User: What chemical problem does this site on the DUF309 domain-containing protein from unclassified Anaerolineaceae pose?

Target: MTKRKEEVPQEVNDGIRLLNQDQFYEAHEAFETSWRRTQDPSREFYRALLQVSGGFFRLSQGKPQASKEFFTHALKWLALFPSPLLGFNTGILIDDIQKINNEIENGYLDIQELKEMLHLLYKSEMSTQ

Starting minibinder: SEEMEMLKGALEYNKQKYAGLQKELEEAEAAGDPEEAKKLAKQVISYLKAINKIERLIEKASQ

In silico complex, binder last:
Amino acid sequence: MTKRKEEVPQEVNDGIRLLNQDQFYEAHEAFETSWRRTQDPSREFYRALLQVSGGFFRLSQGKPQASKEFFTHALKWLALFPSPLLGFNTGILIDDIQKINNEIENGYLDIQELKEMLHLLYKSEMSTQ
Amino acid sequence: SEEMEMLKGALEYNKQKYAGLQKELEEAEAAGDPEEAKKLAKQVISYLKAINKIERLIEKASQ
């Protein structure tokens, strides 16, 4: 009954593609679907990703305080699980989100610059095997 | 509360992982595989730390 492990879950690939296209609401919906579909507590990884998407969505609406709340909640939930989680190096993800939230706190709100801080969007090695 | 339910779920998940890793560690030690045992011991420690952190958070949230 042993399955070959996927390098990157498909739901994450779909959400990452949408984030790269600045389709933040659609990315949020993709990750939320994955969260609803997964029943064990590791589902909180998908919840963290939907919260990251929500954070960028709020930035795109010009609402940086709401954005910080989304990123803060993502950090809160990811911190409850050792890295890796679901095959992803969540330690790197946590560090990235912390840096993004610090920049928003300091008033730096350029979405493209903040996206560049998120390794998930451009490094295939975020997932571990 | 939602936070409390999340903390309790994460605690149970981490406890299950911790117990499974402890069993794997015992097996690696019995097999005389020191590199696998070292790797597993690091994972066991990281889950123990997560469990302790969550237990403290649950206690704080209940005050």

Reply: A binder must cover exposed hydrophobic side chains while accommodating the charges around them. The target's W77, L80, F81 and P82 lie where a helix runs into a loop, near its charged E44 and K76, and the binder meets them with two helices. All structures and binding outcomes here are computed, not measured.

User: What does L7M/A10R/Y47R/L57F do to the binder?

Reply: Predicted affinity decreases sharply, and no reliable pose emerges. In the parent, A10 on the first helix sits against target L80 and F81. Arginine may be too long and polar there, though any of the mutations could be responsible.

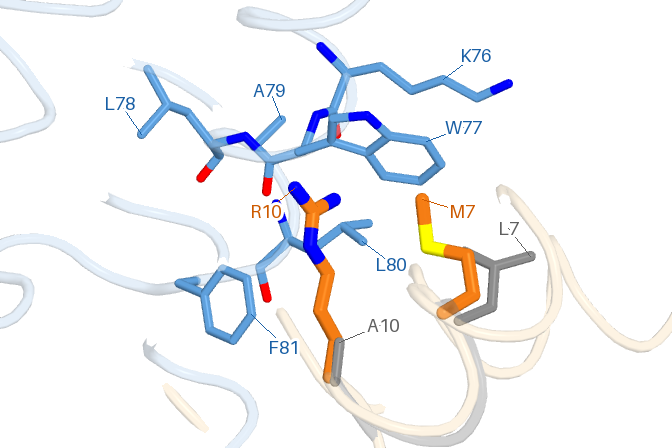
A10R and L7M overlaid on the parent's pose near target L80 and F81, with old side chains gray, new ones orange and target residues blue. Dashes in these pictures mark polar contacts in a single prediction; the text goes by what most predictions agree on, which may be fewer bonds.

User: And E2S/E3F/Y13F?

Reply: The modelled interaction gets much weaker. F3 still touches target K76 but cannot form glutamate's salt bridge, a plausible cost. F13 keeps tyrosine's contacts, and position 2 hardly participates.

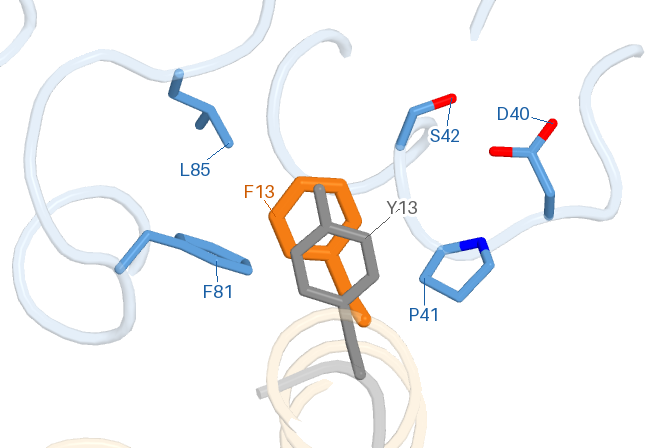
Y13F beside target P41, S42, F81 and L85.

User: How does M6I/L7F/K53R fare?

Reply: The modelled interface improves, making this the new parent. I6 keeps methionine's contacts with target E44 and W77, while the larger F7 spans target L80 and K76. On the second helix, R53 hydrogen-bonds to the target backbone at A79 and F81, which lysine did not. Its guanidinium may suit the exposed carbonyls at a helix end.

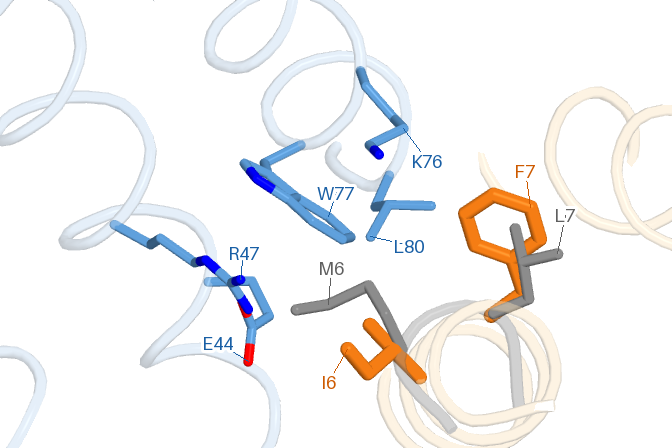
M6I and L7F among target E44, K76, W77 and L80.

User: What about A10I/Y13L/E27Y/L57R?

Reply: This mutant is expected to be a weaker binder. I10 adds target P41, E44 and F81 to alanine's contact with L80, L13 still meets target P41 and S42, and the other positions stay peripheral. The contacts do not explain the decline.

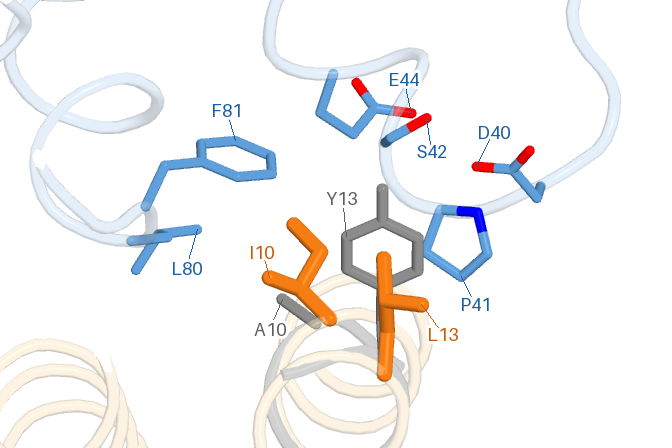
A10I and Y13L near target P41, S42, L80 and F81.

User: And N14D/E24D/A50M?

Reply: Predicted affinity falls steeply, with no dependable pose. The parent's N14 hydrogen-bonds to the backbone of target L80, and aspartate lacks its amide donor. Methionine may also crowd the spot where A50 meets target F81 and P82.

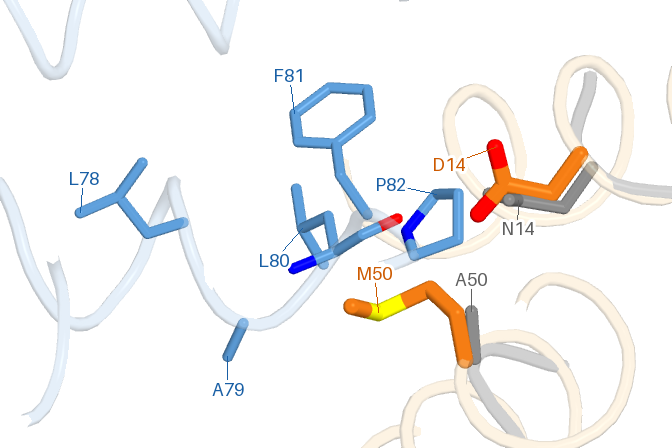
A50M and N14D overlaid on the parent's pose near target L80, F81 and P82.

User: What happens with A10V/Q16S/K17W/G20D?

Reply: The modelled interaction gets stronger, and this mutant becomes the parent. V10 reaches target F81 as well as L80. The other positions, previously without stable contacts, now engage the target's N-terminal segment: S16 hydrogen-bonds to R4, W17 lies against R4 and E6, and D20 forms a salt bridge with R4. An aromatic face and a carboxylate both suit arginine, though no mutation can be credited alone.

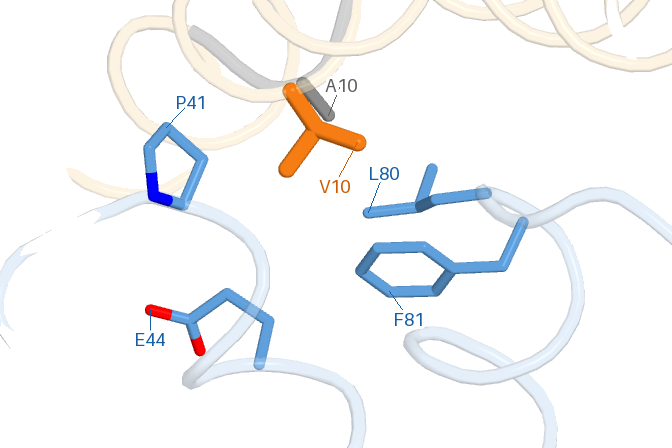
A10V beside target L80 and F81.

User: How about F7Y/Y13A/E24K?

Reply: The modelled interface deteriorates badly. Y7 stays on target L80, but the small A13 loses target D40 and S42, keeping only P41. K24 gives up the contact with target K3, perhaps through charge repulsion, and binder S16 and W17 let go of target R4.

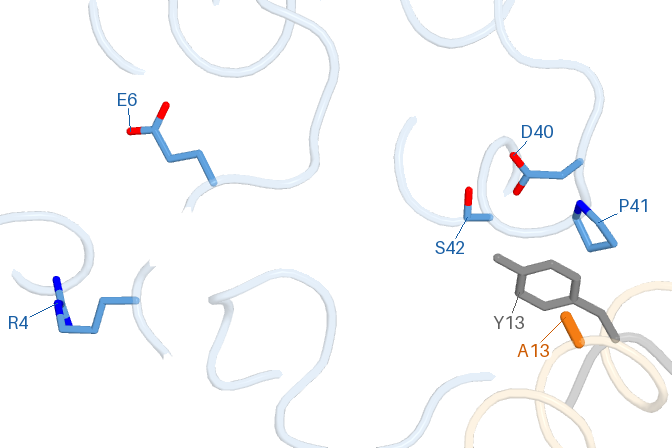
Y13A near target D40, P41 and S42.

User: And Y13R/S16W/W17Y?

Reply: Predicted affinity is essentially unchanged, so the parent stays. R13 trades target D40 and S42 for F81. W16 spreads over target M1 through R4, while Y17 touches R4 and hydrogen-bonds to the backbone of K5. These contacts may simply offset those lost.

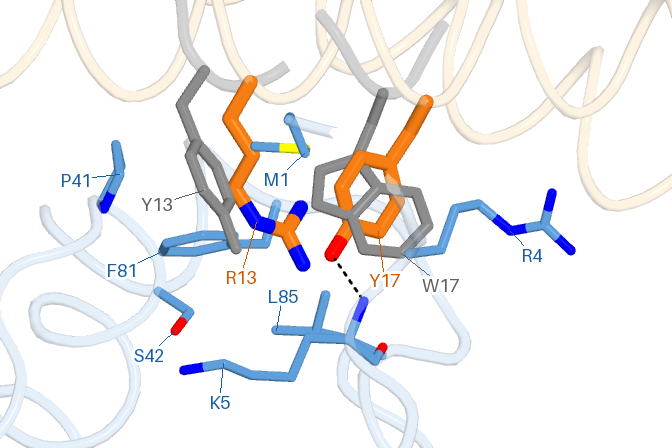
Y13R and W17Y near target M1, R4, K5, P41 and F81.

User: What does E3D/Y13F/I54A/L57R do?

Reply: It gives what is expected to be a much weaker binder. D3 preserves the salt bridge to target K76, F13 retains tyrosine's partners, and R57 only grazes the target. A54 no longer reaches target L80 as isoleucine did, so lost hydrophobic cover may contribute.

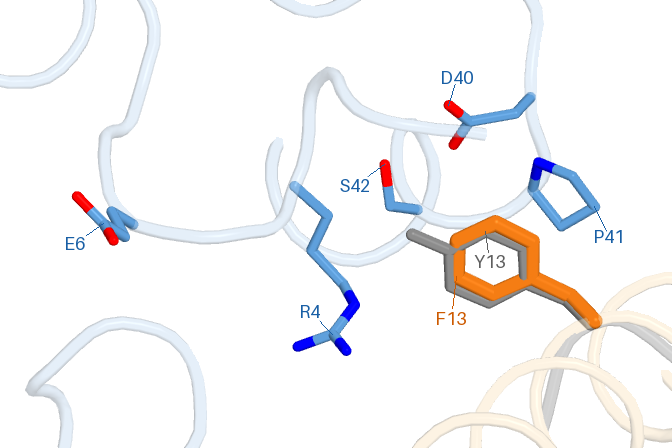
Y13F beside target D40, P41 and S42.

User: And E3Q/I6Y/Y13E?

Reply: The modelled interaction gets far weaker, leaving no trustworthy pose. Q3 removes the charge that paired with target K76, Y6 adds bulk where isoleucine met target E44 and W77, and E13 could repel target D40.

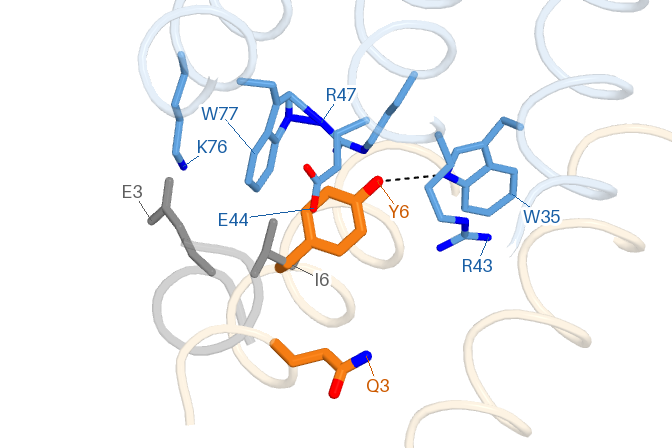
I6Y and E3Q with target E44, R47, K76 and W77.

User: What comes of N14Y/R53S/I54V?

Reply: Predicted affinity decreases greatly, and the binder shifts. Y14 keeps a backbone hydrogen bond to target L80 and adds F81 and L85, while V54 still touches L80. S53 meets target P82 but loses arginine's backbone hydrogen bonds, which may have anchored the second helix.

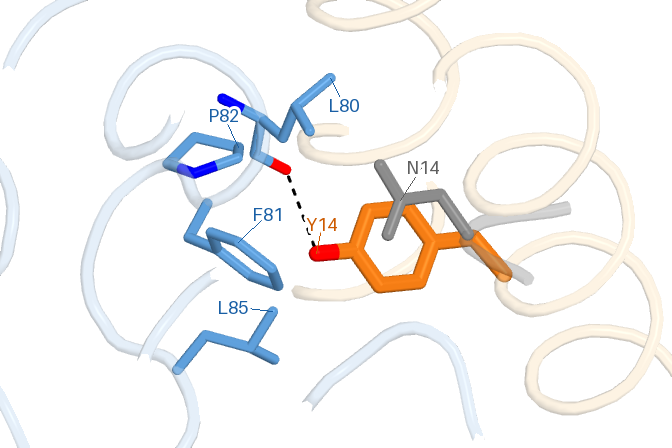
N14Y near target L80, F81 and L85.

User: How does I6M/S16L/E24D/E36R do?

Reply: The modelled interface deteriorates severely. M6 exchanges target E44 for R47, and L16 cannot make serine's hydrogen bond to target R4. D24 trades target K3 for a salt bridge with R4, apparently without compensating, while R36 stays off the interface.

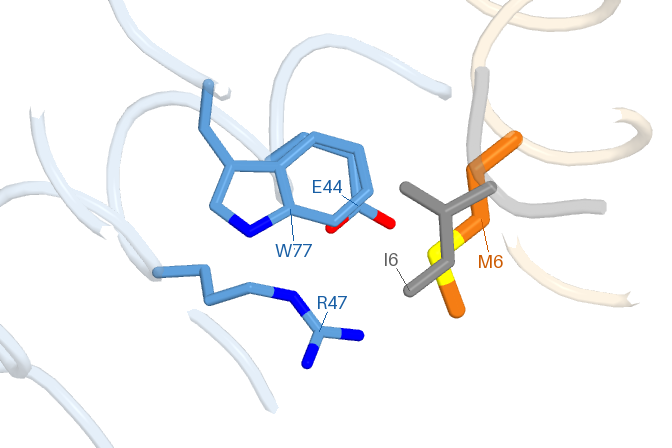
I6M among target E44, R47 and W77.

User: And Y13F/W17L/Y47H/L57K?

Reply: A far weaker binder is expected. L17 loses tryptophan's hold on target R4 and E6, and binder S16 and D20 also release R4, suggesting that the ring supports this cluster. F13 swaps target D40 for F81 and L85, H47 stays on P82, and K57 reaches L80.

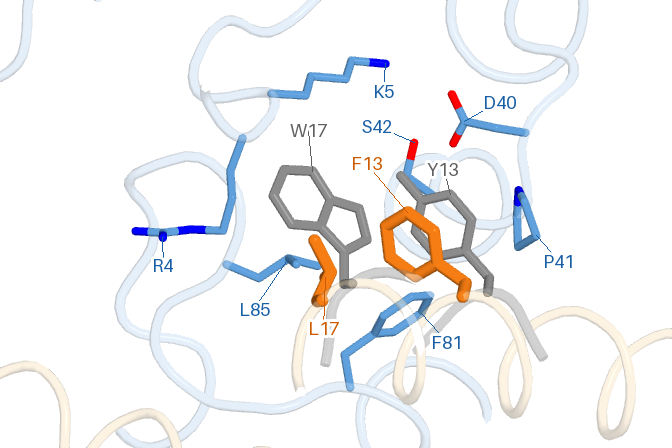
Y13F and W17L near target R4, P41, S42, F81 and L85.

User: What about E3I/I6Q/Y47M/L57M?

Reply: The modelled interaction gets weaker. I3 forfeits the salt bridge to target K76, and Q6 keeps target W77 but loses E44. The methionines lie against target P82 and L80, which seems not to make up the difference.

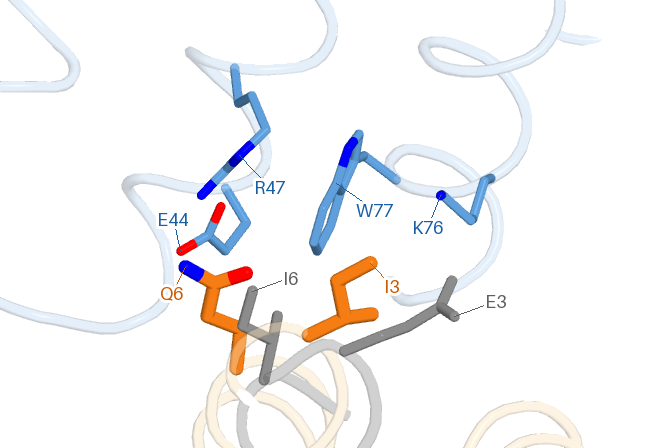
I6Q and E3I near target E44, K76 and W77.

User: And E3L/G9R/R53K?

Reply: Predicted affinity decreases. R9 gains contact with target P41, but L3 exchanges the K76 salt bridge for contact with W77. K53 keeps arginine's charge without its backbone hydrogen bonds, suggesting that charge alone is insufficient there.

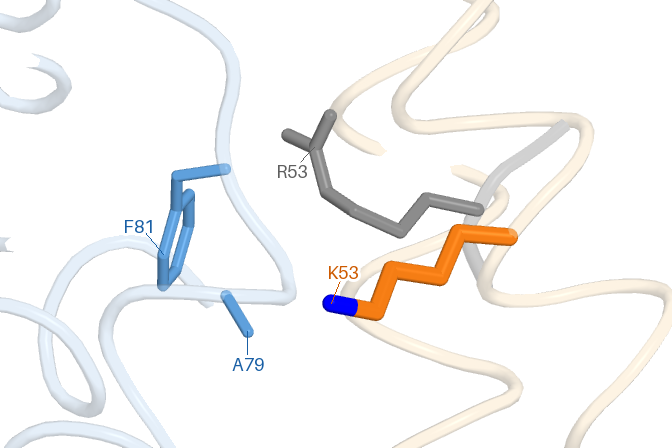
R53K beside target A79 and F81.

User: What does D20N/E36I/Q43F/A50S do?

Reply: The modelled interface deteriorates. Neutral N20 loses the salt bridge to target R4, and binder S16's hydrogen bond goes too, which may outweigh F43's new contact with target P84. S50 keeps alanine's partners, and I36 makes no lasting contact.

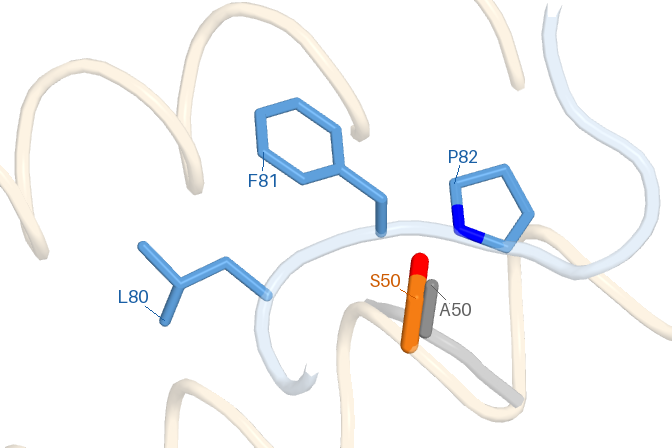
A50S near target F81 and P82.

User: And I6R/Y13L/L57M?

Reply: This mutant is expected to be a weaker binder, and its pose moves. R6 forms a salt bridge with target E44 but approaches the like-charged target R43 and R47. L13 trades target D40 for M1, M57 meets L80, and binder S16 and D20 lose their bonds to target R4.

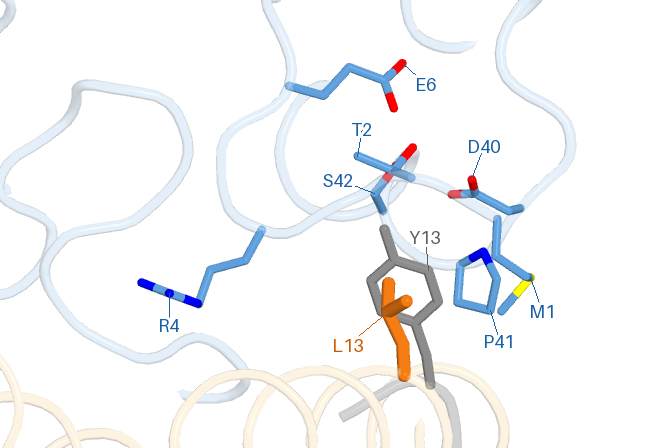
Y13L near target M1, D40, P41 and S42.

User: Which design is best overall, and what does this target want?

Reply: The best carries M6I/L7F/K53R and A10V/Q16S/K17W/G20D. It has a confidently modelled interface and much higher predicted affinity than the start.

Final design: SEEMEIFKGVLEYNKSWYADLQKELEEAEAAGDPEEAKKLAKQVISYLKAINRIERLIEKASQ

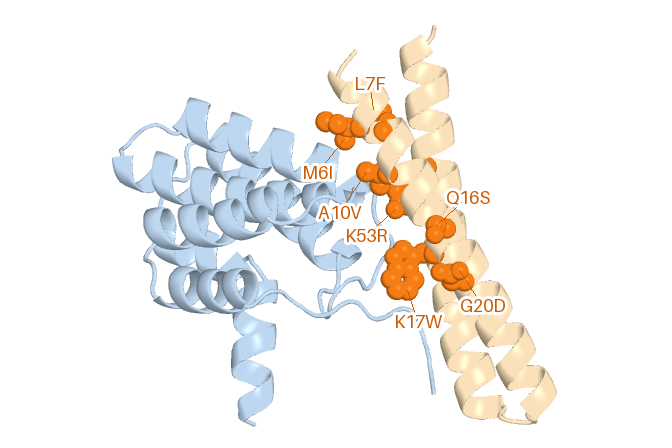
The whole final complex, with the target pale blue, the binder pale orange and side chains that differ from the start as orange spheres.

Because mutations came in groups, individual preferences are inferences. The predictions favor hydrophobic cover of target W77, L80, F81 and P82 by binder I6, F7, V10, Y47, a small A50 and I54. Around that core they favor an acid at binder position 3 for target K76, and N14 and R53 for hydrogen bonds to the target backbone. Binder Y13 covers target D40 to S42, while S16, W17 and D20 hold target R4, although R13/W16/Y17 scores about as well.

They argue against removing the acids at binder positions 3 and 20, shortening R53, shrinking Y13, W17 or I54, and putting long side chains at 10 or 50. Extra contacts are no guarantee of higher predicted affinity, especially when they come at the expense of these polar anchors.